How does a protein grip a helical surface on which bulky tryptophans lie beside charged and polar side chains? That is the problem posed by this site on the mono-oxygenase ydhR from Alphaproteobacteria: covering nonpolar surface is favorable, but polar groups stripped of water need new partners.

The target sequence is: MIIALVQIPRSPKPPAEAAIKGGLASAPIYREVKGLISKHYLNGEAGGGGVYMFDTAENAQAWFNDEWPAWMESRFGTRPTLTIYDCHVVVDNVAGEVRVDGEPAELPA

The starting binder is this nanobody: QVQLVESGGGVVQPGRSLRLSCAASGFLDDNNYVGWYRQAPGKQRELVASILYAAPEKYYADSVKGRFTISRDNSKNTMYLQMNSLKPEDTAVYYCAKFELTEDGRLSIVWGQGTQVTVSS

Residues are numbered sequentially along each chain, not by an antibody scheme. Every structure and every effect on binding here is computed, not measured.

At the start, the binder's CDR3 loop covers target W63, W68 and W71, while CDR1, CDR2 and framework L47 meet the target around S74 and R75. Substitutions are always in the binder, and each candidate is compared with the reference, the best design so far.

What follows from Y33E + L101A + L107V? Binding is predicted to weaken. In the reference, Y33 lies against target R75, L101 against target I29, E32 and W63, and L107 against the tryptophans. The candidate cannot be placed reliably. Lost nonpolar bulk may contribute, but no single substitution can be blamed.

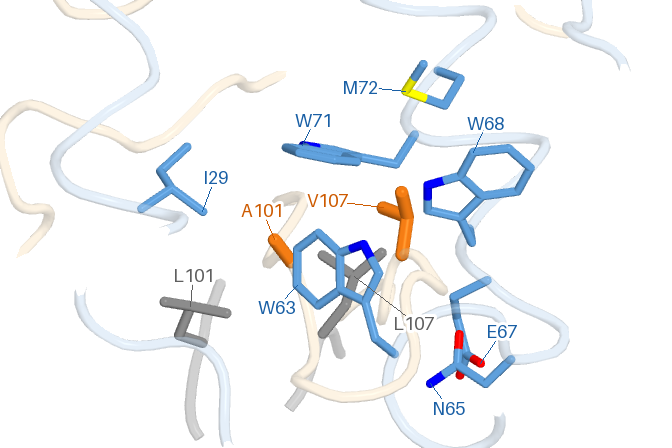
L107V and L101A are laid onto the reference pose near target I29, W63, W68 and W71, with old side chains gray, new ones orange and target residues blue. In every panel, a dashed line is a polar contact in that particular model; only those that persist from model to model count as bonds in the text.

How does E100G + I109T fare in CDR3? Affinity is expected to stay about the same, and the reference stands. Position 100 has no lasting contact either way. T109 replaces packing against target E67 with a hydrogen bond to it, apparently an even trade.

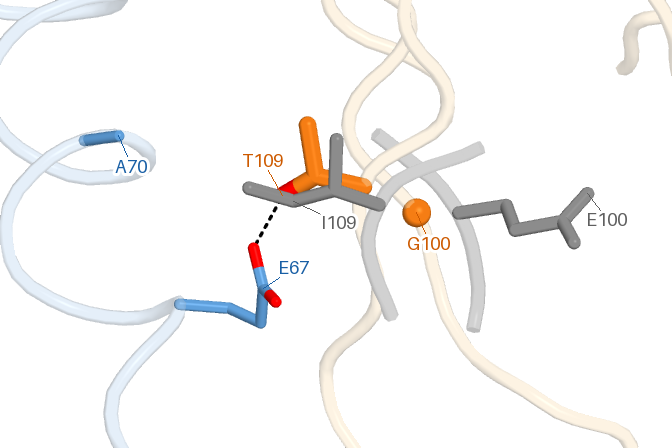
I109T and E100G appear with target E67 and A70.

What does Y53L + F99L + D104E + G105N do? It is expected to reduce affinity. Y53, D104 and G105 only graze the target, whereas F99 rests on target A70, W71 and S74. That makes the lost ring of F99 a natural suspect, though there is no dependable pose to check.

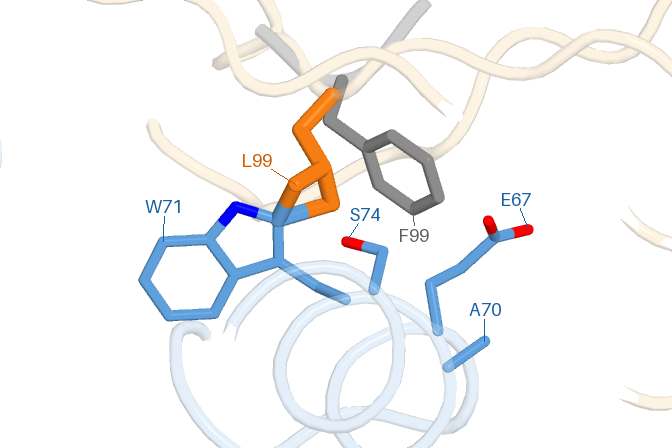
F99L is shown beside target A70, W71 and S74.

What comes of Y53R + Y59L + R106W? Binding is predicted to weaken. Besides the peripheral Y53, this replaces Y59, which meets target G77, and R106, which meets target A62. The new side chains may fit these small residues less well, but their placement is uncertain.

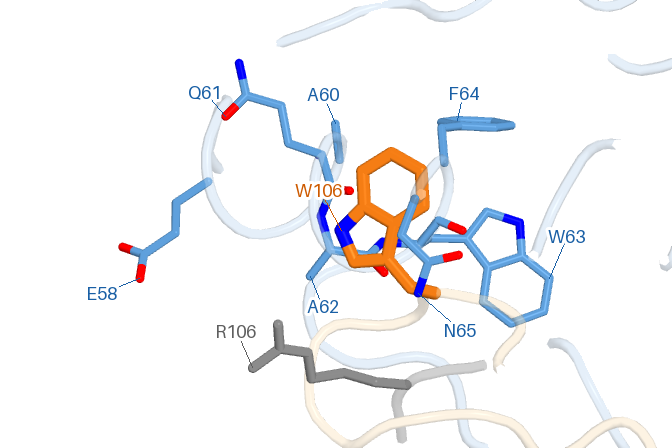
R106W is overlaid on the reference pose near target Q61, A62 and W63.

How does A54V + L107V compare? The pair is expected to reduce affinity. A54 has no regular partner, while L107 touches the target tryptophans and hydrogen-bonds through its backbone to target N65. No clear pose emerges; valine, branched close to the backbone, may be the wrong shape for this aromatic patch.

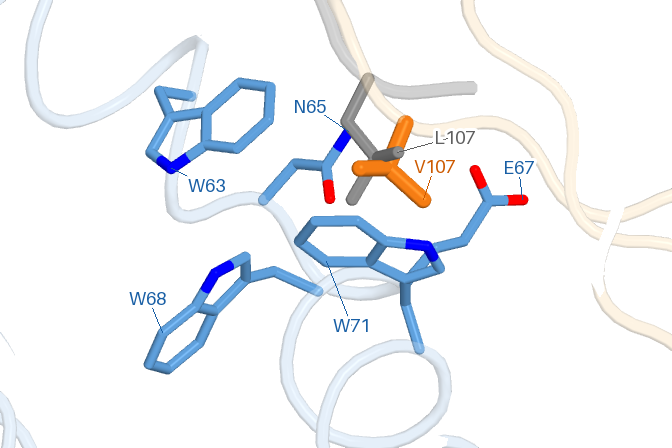
L107V is drawn among target W63, N65, W68 and W71.

What happens with S50H + A54L in CDR2? Binding is predicted to weaken. Unlike A54, S50 sits close to the target, hydrogen-bonding to the backbone of S74. Histidine could crowd that spot, although the modelled complex is too uncertain to show this.

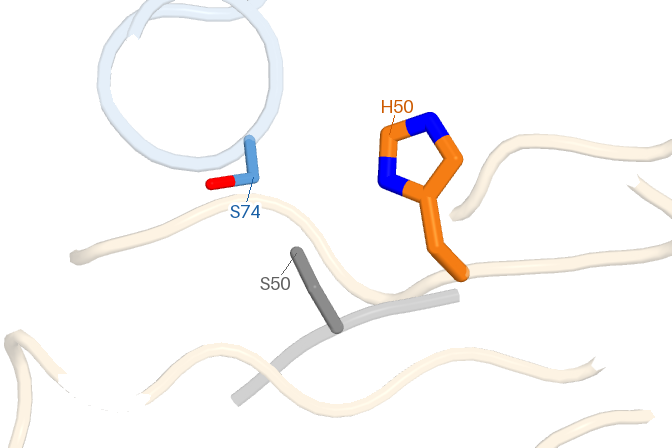
S50H appears next to target S74.

What is the effect of L101V + L107P? It is predicted to strengthen binding, and this candidate becomes the reference. V101 keeps target W63 but gives up I29 and E32. P107 retains the tryptophan contacts and the backbone bond to target N65, and now also nestles against N65. Nearby, the E100 backbone gains a hydrogen bond to target W71, and I109 reaches target A70. Proline restricts the backbone and may hold CDR3 in a suitable shape, though its effect cannot be separated from valine's.

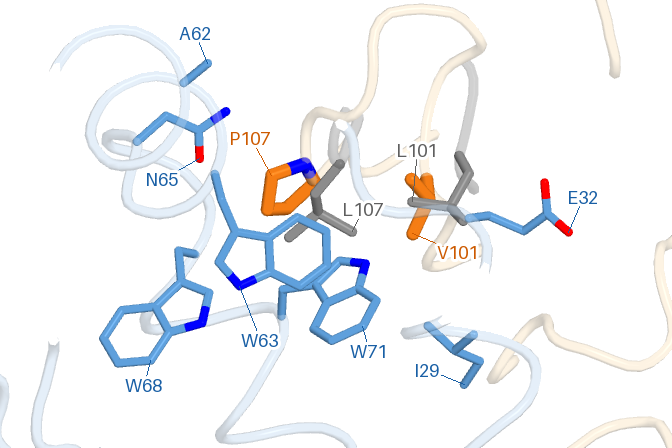
L107P and L101V are shown with target I29, W63, N65, W68 and W71.

Where does F99L + E100G + S108K lead? It is expected to reduce affinity. The substituted positions keep their partners, and I109 shifts from target E67 to W71. The contacts do little to explain this result.

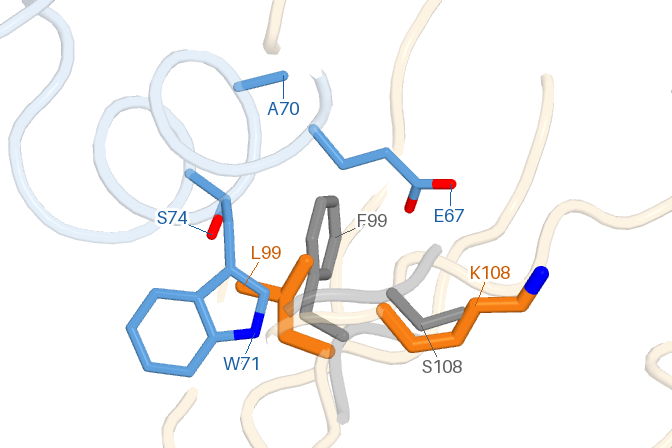
F99L and S108K appear near target E67, W71 and S74.

How does Y33I + L52F + A55D + E100G perform? It is expected to enhance affinity greatly, and all four substitutions enter the reference. Where L52 only brushes target A25, F52 spreads across A25, S26, I29 and R75. I33 keeps target R75 and trades I29 for S74. D55 forms a new salt bridge with target K21, and A54 settles onto target A25. G100 preserves the bond to target W71, which needs no side chain. Fuller coverage by CDR2 plausibly drives the gain, but the credit belongs to the set.

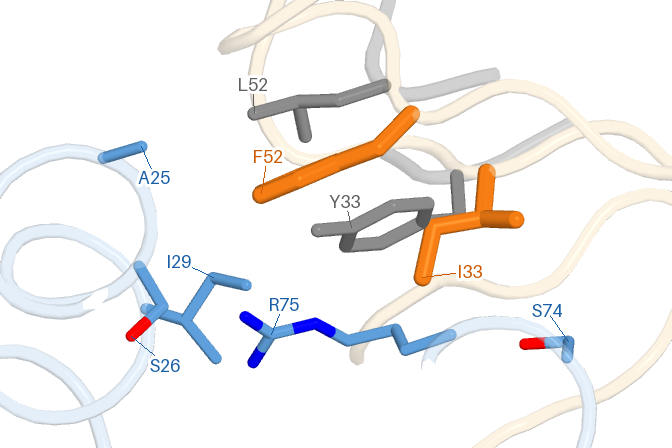
L52F and Y33I are drawn with target A25, S26, I29, S74 and R75.

What about N31R + F99L + P107L + I109T? Binding is predicted to weaken sharply. R31 still meets target I29 and T109 bonds to target E67, but L99 loses target S74, and L107 leans on target E67 instead of N65. The D55 salt bridge and G100 hydrogen bond vanish, and R106 approaches the likewise positive target K34. Such scattered changes suggest that the binder sits differently.

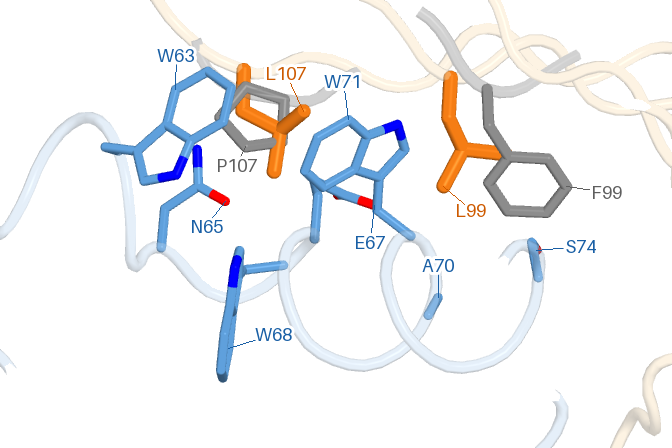
P107L and F99L are shown against target W63, N65, W68, W71 and S74.

What does A54Q + D55Q bring? It is expected to reduce affinity. Q54 leaves target A25, and neutral Q55 touches A25 in place of the salt bridge to target K21. F52 also loses target I29, and I33 loses target S74, so looser packing may matter as much as charge.

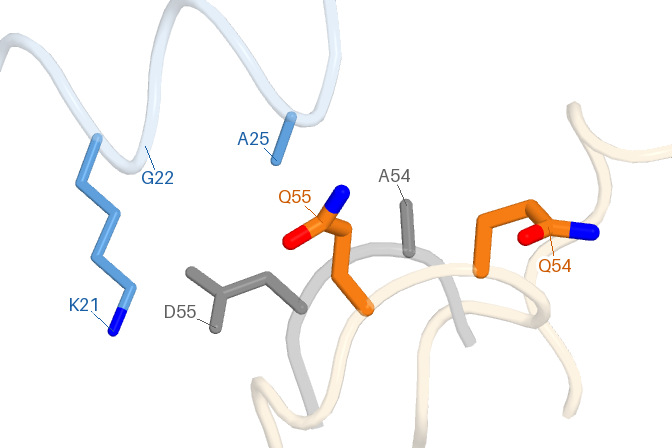
D55Q and A54Q appear beside target K21, G22 and A25.

How does the design respond to F52V + F99D + G100A? Binding is predicted to weaken greatly. This removes the rings covering target A25, I29 and R75 on one side and A70, W71 and S74 on the other, and adds a methyl where the backbone bonds to target W71. No trustworthy pose remains. Burying aspartate's charge where F99 lay would probably be costly.

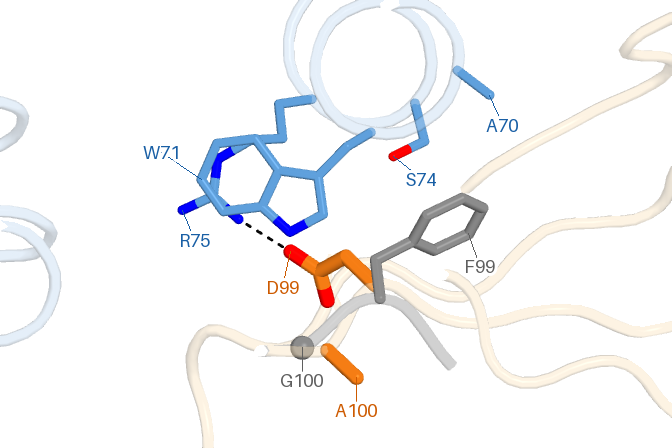
F99D and G100A are drawn with target A70, W71, S74 and R75.

What results from V101E + R106L + P107G? It is expected to reduce affinity severely. In the reference, V101 meets target W63, R106 target A62, and P107 the whole tryptophan patch. The new arrangement is unresolved, but glutamate would bring charge to an aromatic surface, and glycine would surrender both proline's packing and its rigidity.

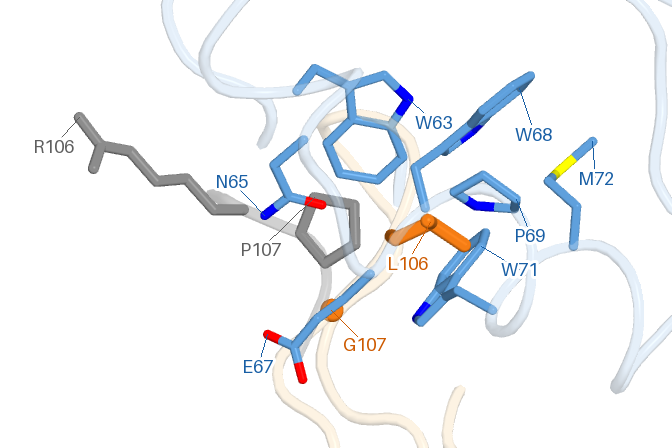
R106L and P107G are laid onto the reference pose near target W63, N65, W68 and W71.

How does F99L + P107L fare as a pair? Binding is predicted to weaken sharply, even without N31R and I109T. L99 keeps only target W71, and L107 loses the backbone bond to target N65. The backbone bonds of G100 and I109 and the D55 salt bridge disappear too. Despite a new bond from G105 to target K34, the leucines seem to support the loop less well than the rings.

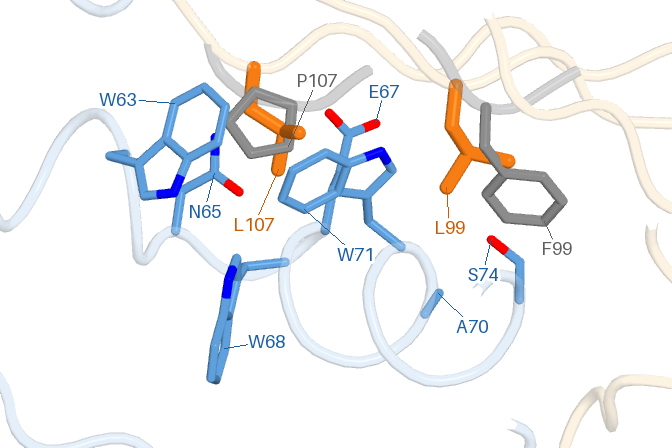
P107L and F99L appear with target N65, E67, A70, W71 and S74.

What is the effect of G100L + R106K + S108V + I109V? It is expected to reduce affinity greatly. Positions 106, 108 and 109 keep their contacts, but L100 merely skims target W71, without the backbone bond. Since glutamate and glycine can both make that bond, the cause may be leucine's shape or its altered neighbors rather than a strict need for glycine.

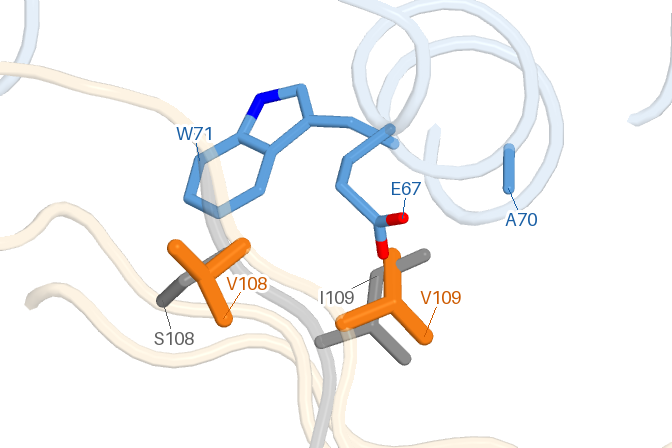
I109V and S108V are shown near target E67, A70 and W71.

What happens with F99L + D104G? Binding is predicted to weaken markedly. L99 loses target A70 and A54 loses target A25, although binder Y37 gains a hydrogen bond to target S74. Position 104 stays at the fringe, by target K34. Leucine again looks like a poor replacement for the ring, but glycine could also loosen the loop.

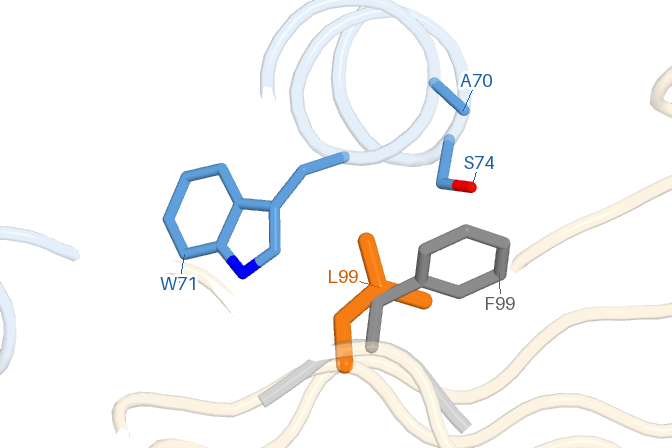
F99L is drawn against target A70, W71 and S74.

How does Y59G + I109L compare? It is expected to reduce affinity substantially. Y59 covers target G77, and I109 both touches target E67 and bonds to it through the backbone. The candidate has no convincing placement. Removing the tyrosine ring is the larger chemical change and perhaps the costlier.

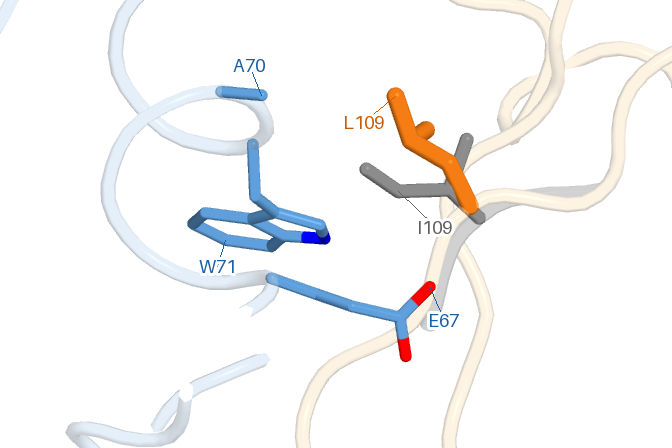
I109L is overlaid on the reference pose beside target E67, A70 and W71.

What comes of D30R + P56G + I109T? Binding is predicted to strengthen, and all three substitutions are carried forward. R30 reaches target P28, where D30 has no steady partner, while position 56 remains out of contact. T109 hydrogen-bonds to target E67 in place of isoleucine's packing and backbone bond. V101 adds target W71 and P107 adds target E67, while D55 exchanges its salt bridge for contact with target A25. The extra packing may explain the gain; I109T also occurs in an earlier neutral candidate, so it cannot simply take the credit.

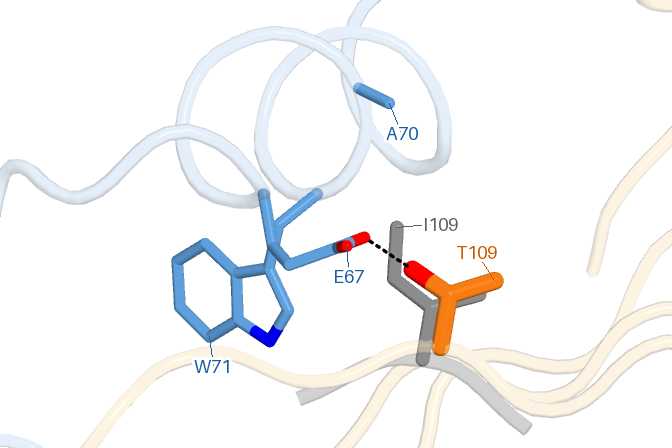
I109T appears with target E67, A70 and W71.

What does N31E + F52V + F99W do? It is predicted to weaken binding greatly. E31 keeps target I29, but V52 loses its hold on the target and W99 retains only target W71. A54 and D55 leave target A25, and the G100 backbone bond breaks. Valine seems too short for its site, and tryptophan may be too bulky for its own.

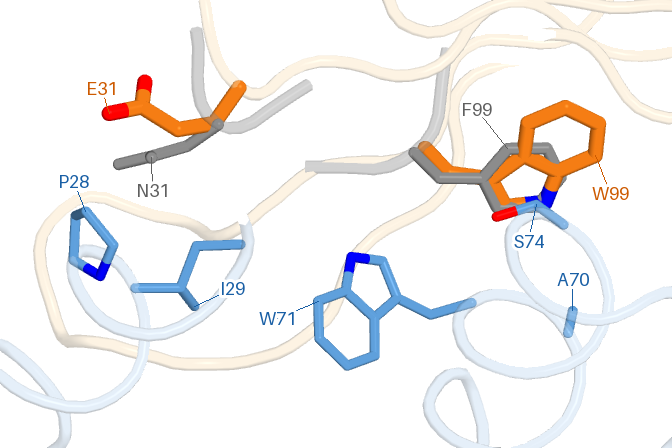
F99W and N31E are shown with target P28, I29, A70, W71 and S74.

The best design overall combines D30R + Y33I + L52F + A55D + P56G + E100G + L101V + L107P + I109T, which together are expected to enhance affinity greatly over the start. Its sequence is: QVQLVESGGGVVQPGRSLRLSCAASGFLDRNNIVGWYRQAPGKQRELVASIFYADGEKYYADSVKGRFTISRDNSKNTMYLQMNSLKPEDTAVYYCAKFGVTEDGRPSTVWGQGTQVTVSS

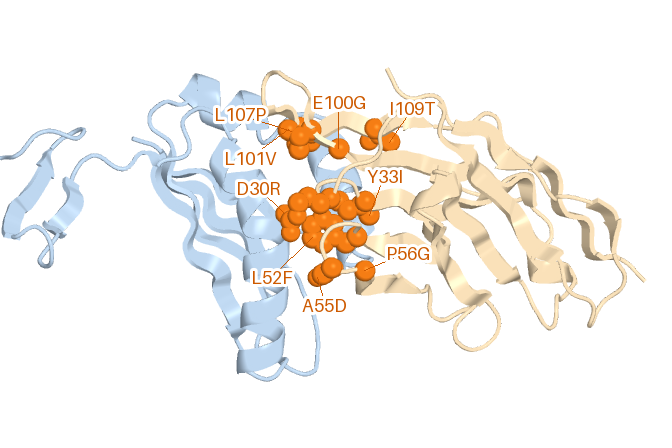
The final complex shows the target in pale blue, the binder in pale orange and side chains that differ from the start as orange spheres.

For this target, the predictions favor a binder that covers two helical patches. At the target's tryptophans, they favor F99, a compact nonpolar V101 and a rigid P107, with backbone hydrogen bonds to target N65 and W71. Across target A25, S26, I29 and R75, they favor aromatic F52, supported by I33 and a small A54. Around the edge, small polar S50 and T109 bond to target S74 and E67, Y59 covers target F76 and G77, R30 meets target P28, and acidic E57 pairs with target K21.

Because substitutions come in groups, each preference is an inference. With that caution, the predictions argue against replacing either phenylalanine, stripping the rings from binder positions 59 and 107, crowding positions 50 and 54, or pressing acidic side chains onto the target's tryptophans.